Designing an antibody Fv against a bacterial Rieske 2Fe-2S domain-containing protein

Target, the Rieske protein (residues unprefixed): MGKSRENKRKPPREGRTITVGRAESVPVGRGATVKMKDGSEIALFNVGGQFHAIENFCPHKGYPIADSRLYGNIVECEHHGWRFDVRNGECYTKAGCSLERFDVAIEDGWIRITI

Starting Fv (heavy H: and light L:, each numbered sequentially): VH: QVQLQQSGAELVRAGSSVKMSCKASGYDFTDHYMNWVKQRPGQGLEWIGYIFPKSGSKSYNEKFKGKTTLTVDRSSSTAYMQLRSLTSEDAAVYFCARLGYGLNIKTKYNTYSWGQGTTLTVSS VL: DIQMTQTTSSLSASLGDRVTISCRASQDLDVPFNWYQQKPDGTVKLLIYYDDDLQSGVPSRFSGSGSGTDYSLTISNLEHEDIATYFCQQSDPSQLTFGGGTKLEIK

All structures and binding outcomes here are predictions, with no experimental measurements behind them.

1. H:S57T and H:N104L together come out ahead of the starting design in the prediction. In CDR-H3, H:L104 keeps the backbone pairing with V20 and K35, giving up a side-chain hydrogen bond but offering V20 a nonpolar neighbour. In CDR-H2, H:T57 loses serine's bond to D108 and only grazes R22 and E24. Better hydrophobic packing is plausible, though neither edit can be credited alone. This mutant becomes the reference.

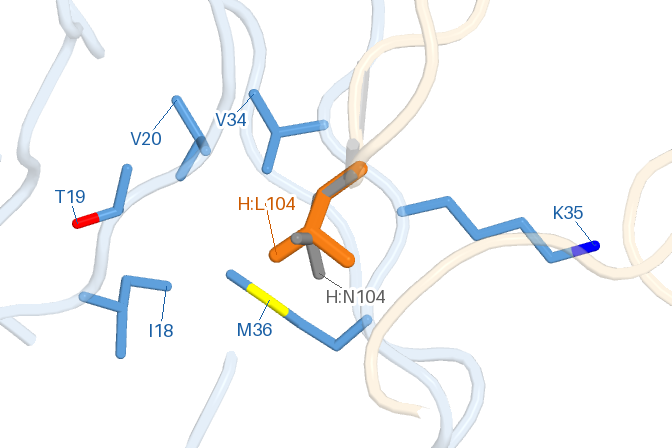
H:N104L, with the old side chain gray, the new one orange, and target residues including V20, V34 and K35 blue. Here and below, any dashes link polar atoms that lie close in one sampled model; some don't hold up in repeat predictions, and the text doesn't count them.

2. With H:T107F in CDR-H3, predicted affinity increases. Threonine hardly reaches A32, while phenylalanine rests against both V26 and A32. Covering this nonpolar patch probably outweighs the loss of the hydrogen bond from L:Y50 to the K35 backbone. The edit joins the reference.

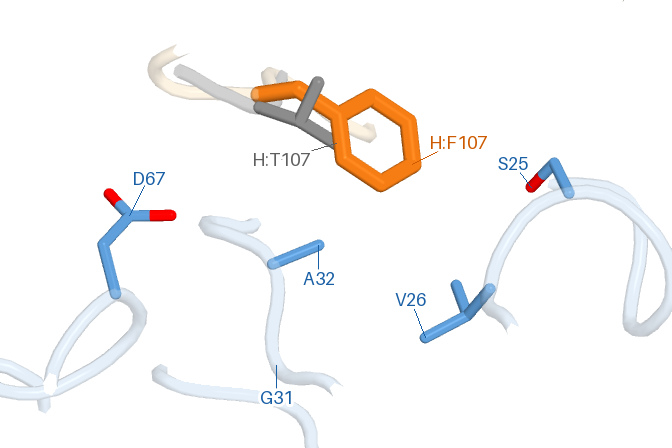
H:T107F beside S25, V26 and A32.

3. L:Y50E, in CDR-L2, is predicted to destabilize the complex greatly. The tyrosine lies against K35, but glutamate finds no lasting partner despite its complementary charge. H:F107 also loses A32, and a salt bridge gained between L:D30 and R16 does not compensate. With aspartates already serving K35, a ring along the lysine's hydrocarbon stem seems more useful than another acid.

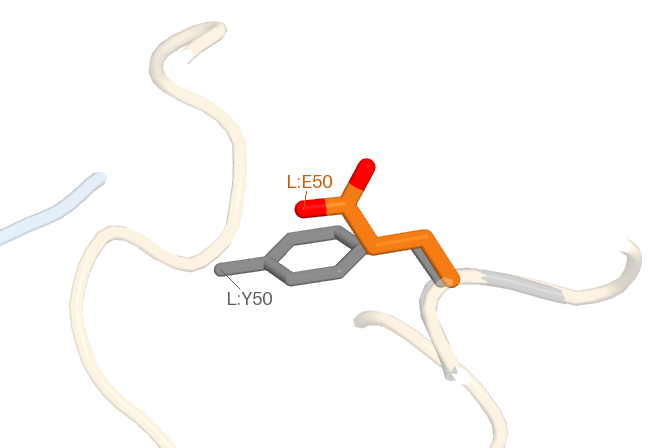
L:Y50E, with the old binder overlaid on the new pose.

4. The CDR-H3 edit H:K106R comes out behind in the prediction. Both residues pair with the T33 backbone, and both put a positive charge near K35. The contacts are unchanged and do not explain the difference.

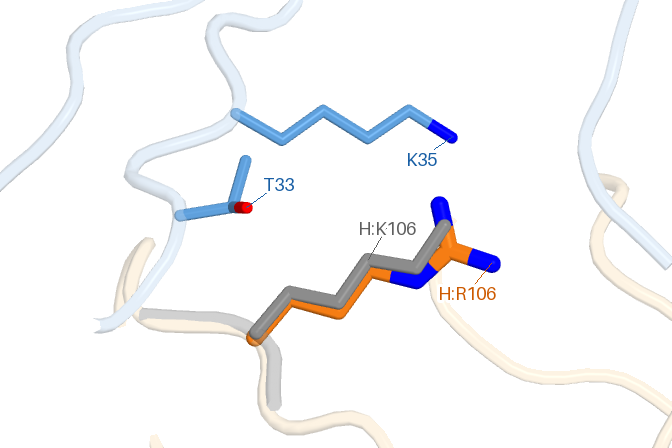
H:K106R with T33 and K35.

5. For H:F52N in CDR-H2, predicted affinity decreases sharply. The phenyl ring presses against E24, which the smaller asparagine only brushes. H:L103 also loses W110, and H:L104 loses V34. The ring likely supplies a broad surface that a short amide cannot replace.

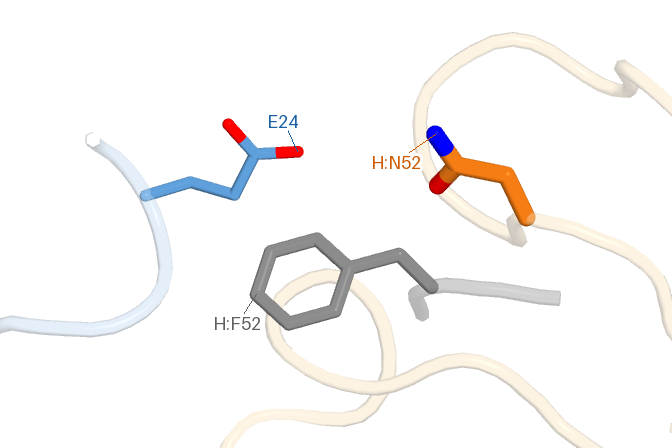
H:F52N next to E24.

6. H:Y101E, in CDR-H3, is predicted to destabilize the complex. Tyrosine sits against S25, whereas glutamate makes no persistent contact, and the rest of the loop loses packing with W110, V34 and D67. A negative charge may be unwelcome in the neighbourhood of E24, although no direct repulsion appears.

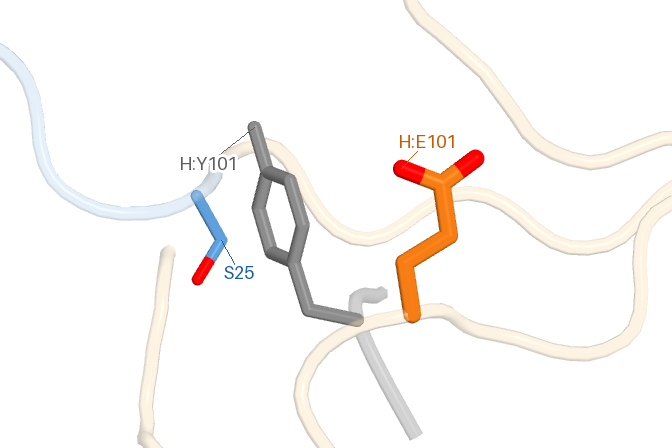
H:Y101E next to S25.

7. In CDR-H1, H:Y33W comes out far behind in the prediction. The reference tyrosine both touches and hydrogen-bonds E24, while tryptophan leans on R22 instead. CDR-H3 contacts with S25, V34 and W110 disappear too. The bigger ring apparently cannot reproduce the placement of tyrosine's hydroxyl.

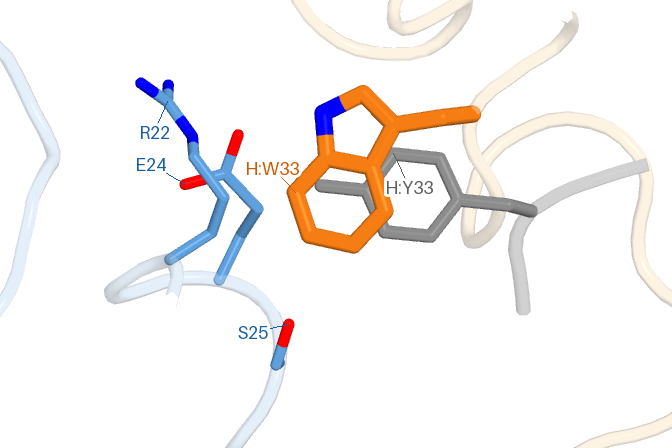
H:Y33W with R22, E24 and S25.

8. H:Y33N puts a small polar residue at the same site, and predicted affinity decreases. Asparagine loses E24 without finding another partner, and CDR-H3 packing thins again. Together with the tryptophan result, this suggests that a hydrogen-bond donor needs tyrosine's reach and shape to be useful here.

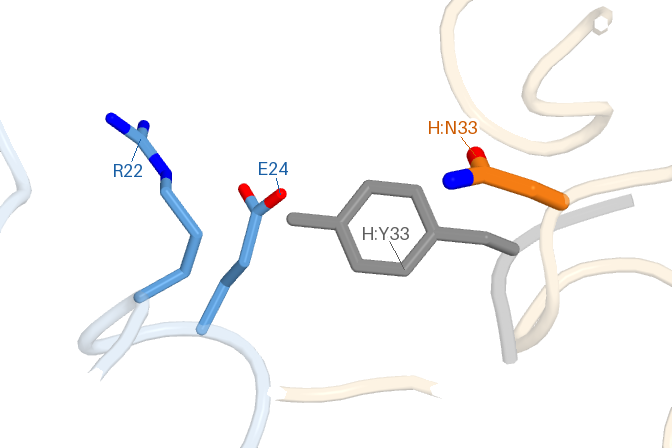
H:Y33N with R22 and E24.

9. H:I105W, in the middle of CDR-H3, is predicted to destabilize the complex severely. Isoleucine pairs with the V20 backbone and nestles against V20 and G21. With tryptophan the pose moves: H:W105 pairs with T33, H:L103 pairs with K35, and H:Y33 loses its bond to E24. The indole is probably too bulky for the original site and pushes the loop out of register.

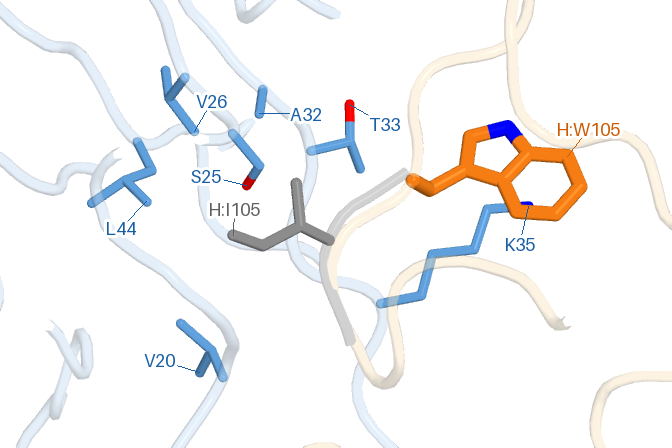
H:I105W among V20, V26, T33, K35 and L44.

10. With H:Y101P, predicted affinity increases greatly. Proline only skims S25, where tyrosine made fuller contact, and H:I105 loses G21, so the contacts do not account for the gain. Proline's restricted backbone may hold CDR-H3 in its binding shape, which glutamate would not do. This mutant is the new reference.

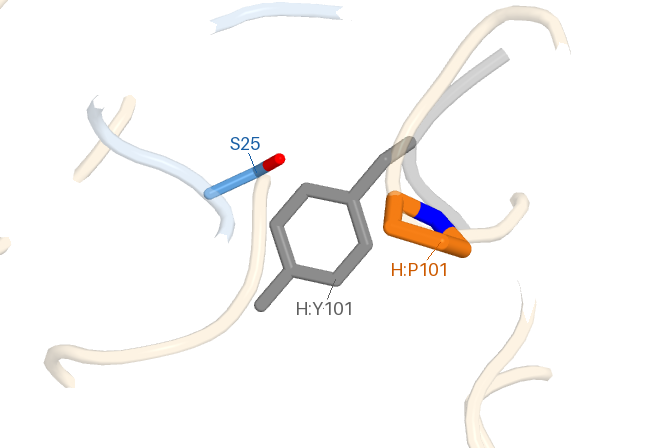
H:Y101P next to S25.

11. H:F107V comes out behind in the prediction. Valine keeps the contact with A32 but no longer spans to V26. Being nonpolar seems insufficient here without the reach to cover both residues.

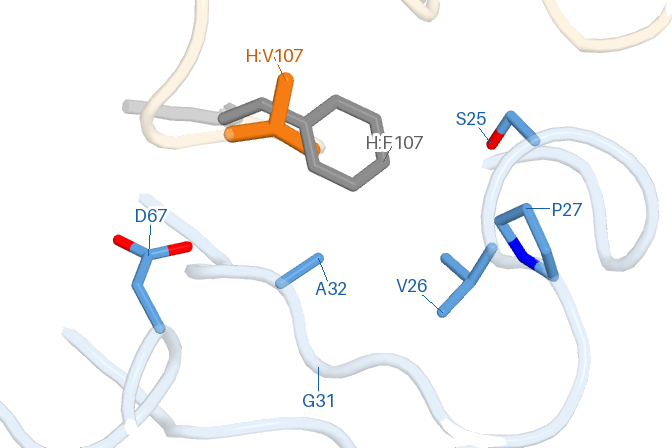
H:F107V near V26, P27 and A32.

12. H:L104Y leaves predicted affinity about the same. Backbone pairing with V20 and K35 survives, and the side chain keeps V20 while exchanging V34 for K35 and M36. Elsewhere, H:I105 gains V26 and L:P93 loses W110. These trades may simply cancel at a position held largely through its backbone. The reference keeps leucine.

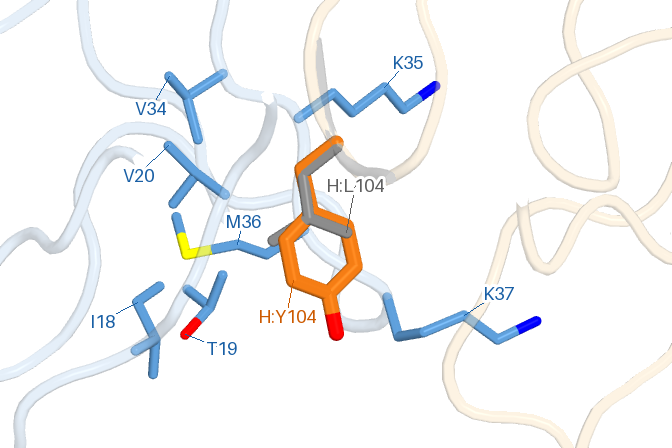
H:L104Y with V20, V34, K35 and M36.

13. L:L29I in CDR-L1, combined with L:D53Y in CDR-L2, is predicted to destabilize the complex strongly. L:I29 gains a backbone hydrogen bond to K37, which leucine scarcely contacts. L:Y53 replaces a salt bridge to K35 with a hydrogen bond, and neighbouring L:D52 loses its salt bridge as well. Lost charge pairing is the likelier cause, but the edits are not tested separately.

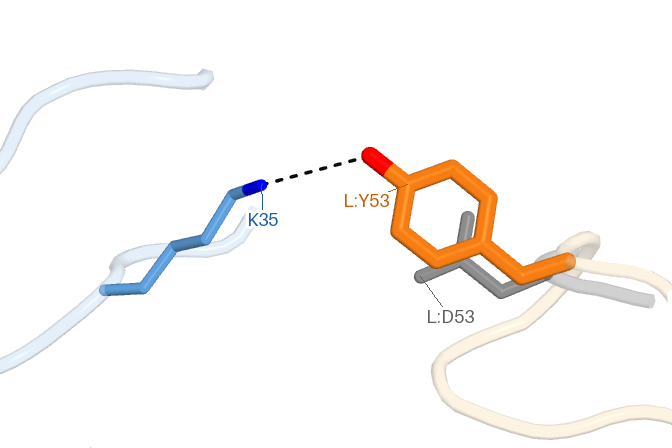
L:D53Y beside K35, with the old binder overlaid on the new pose.

14. When H:L103W and H:F107W are made together in CDR-H3, predicted affinity decreases. H:W103 keeps T19 and G21 but swaps V20 for W110. H:W107 leaves V26 and A32 for S25 and P27, hydrogen-bonding to the S25 backbone, and H:L104 loses V34. Either indole could be responsible, since each gives up a nonpolar contact of the reference.

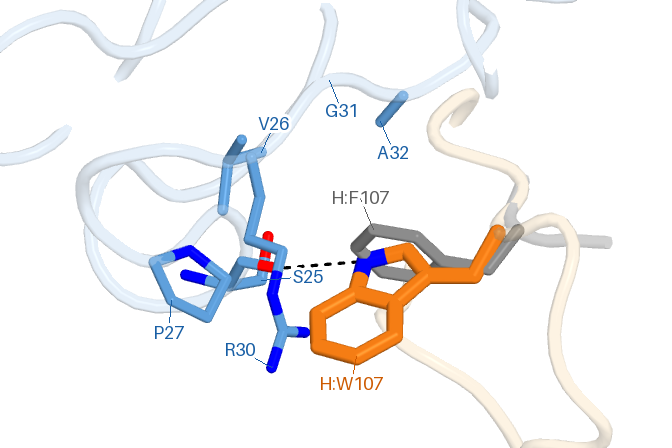
H:F107W with S25, V26, P27 and A32.

15. The mutant carrying H:F52Y and H:F107I comes out far behind in the prediction. H:Y52 stays against E24 and adds a hydrogen bond to its backbone, while H:I107 loses V26 and only grazes S25 and A32. The valine result casts suspicion on isoleucine, another beta-branched residue, but a cost from H:F52Y cannot be excluded.

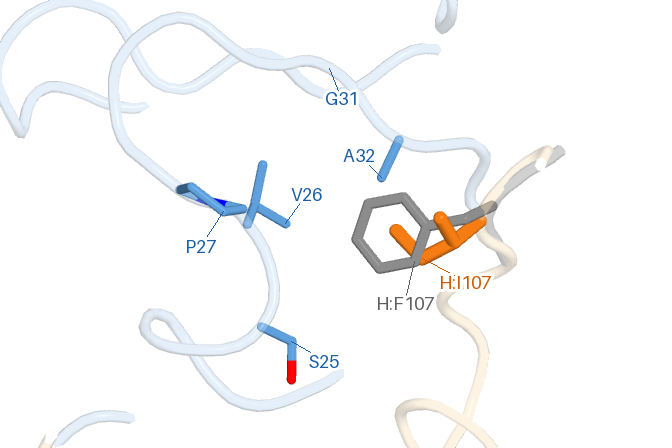
H:F107I with S25, V26 and A32.

16. L:L29W finishes about level with the reference in the prediction. Leucine has only a glancing contact with K37, and tryptophan has no consistent one. This side chain appears peripheral to the interface, and the edit is not kept.

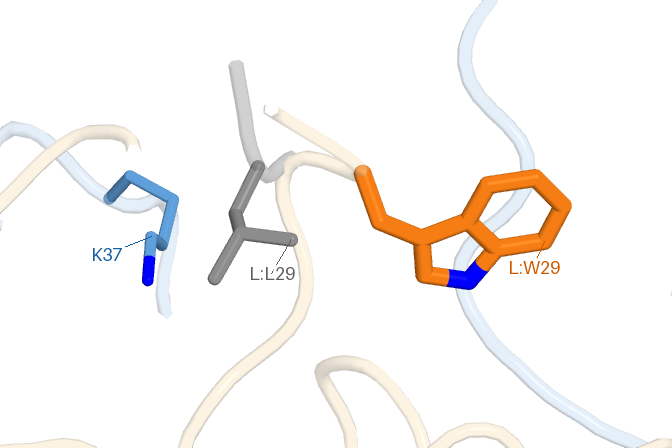
L:L29W near K37.

The best design is mutant 10, which carries H:S57T, H:Y101P, H:N104L and H:T107F. It comes out far ahead of the start in the prediction, with a confidently modelled interface.

Final Fv: VH: QVQLQQSGAELVRAGSSVKMSCKASGYDFTDHYMNWVKQRPGQGLEWIGYIFPKSGTKSYNEKFKGKTTLTVDRSSSTAYMQLRSLTSEDAAVYFCARLGPGLLIKFKYNTYSWGQGTTLTVSS VL: DIQMTQTTSSLSASLGDRVTISCRASQDLDVPFNWYQQKPDGTVKLLIYYDDDLQSGVPSRFSGSGSGTDYSLTISNLEHEDIATYFCQQSDPSQLTFGGGTKLEIK

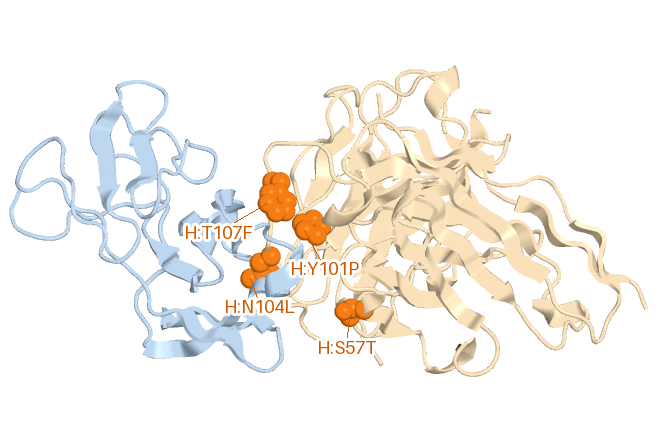
The final complex, with the target pale blue, the binder pale orange and the side chains that differ from the start as orange spheres.

Against this target, the predictions favor a CDR-H3 that pairs backbone to backbone with exposed strands, through H:L104 to V20 and K35 and through H:K106 to T33. Nonpolar side chains surround that pairing: H:L103 along T19 to G21, H:I105 at V20, and phenylalanine at H:107 across V26 and A32. Leucine and tyrosine serve about equally at H:104, while lysine is preferred to arginine at H:106. Proline at H:101 gives a large predicted gain, possibly by shaping the loop.

Around this core, the models favor aromatic and polar partners for the target's charged residues. E24 is met by the rings of H:Y33 and H:F52, with hydrogen bonds from H:Y33, H:S55 and H:T57. K35 takes the ring of L:Y50 and the charges of L:D52 and L:D53, and K37 pairs with L:D51.

The predictions argue against tryptophan at H:33 or H:105, asparagine at H:33 or H:52, glutamate at H:101 or L:50, and a side chain at H:107 too short to reach V26. Removing an acid beside K35 also looks costly, though that evidence comes only from a combined edit.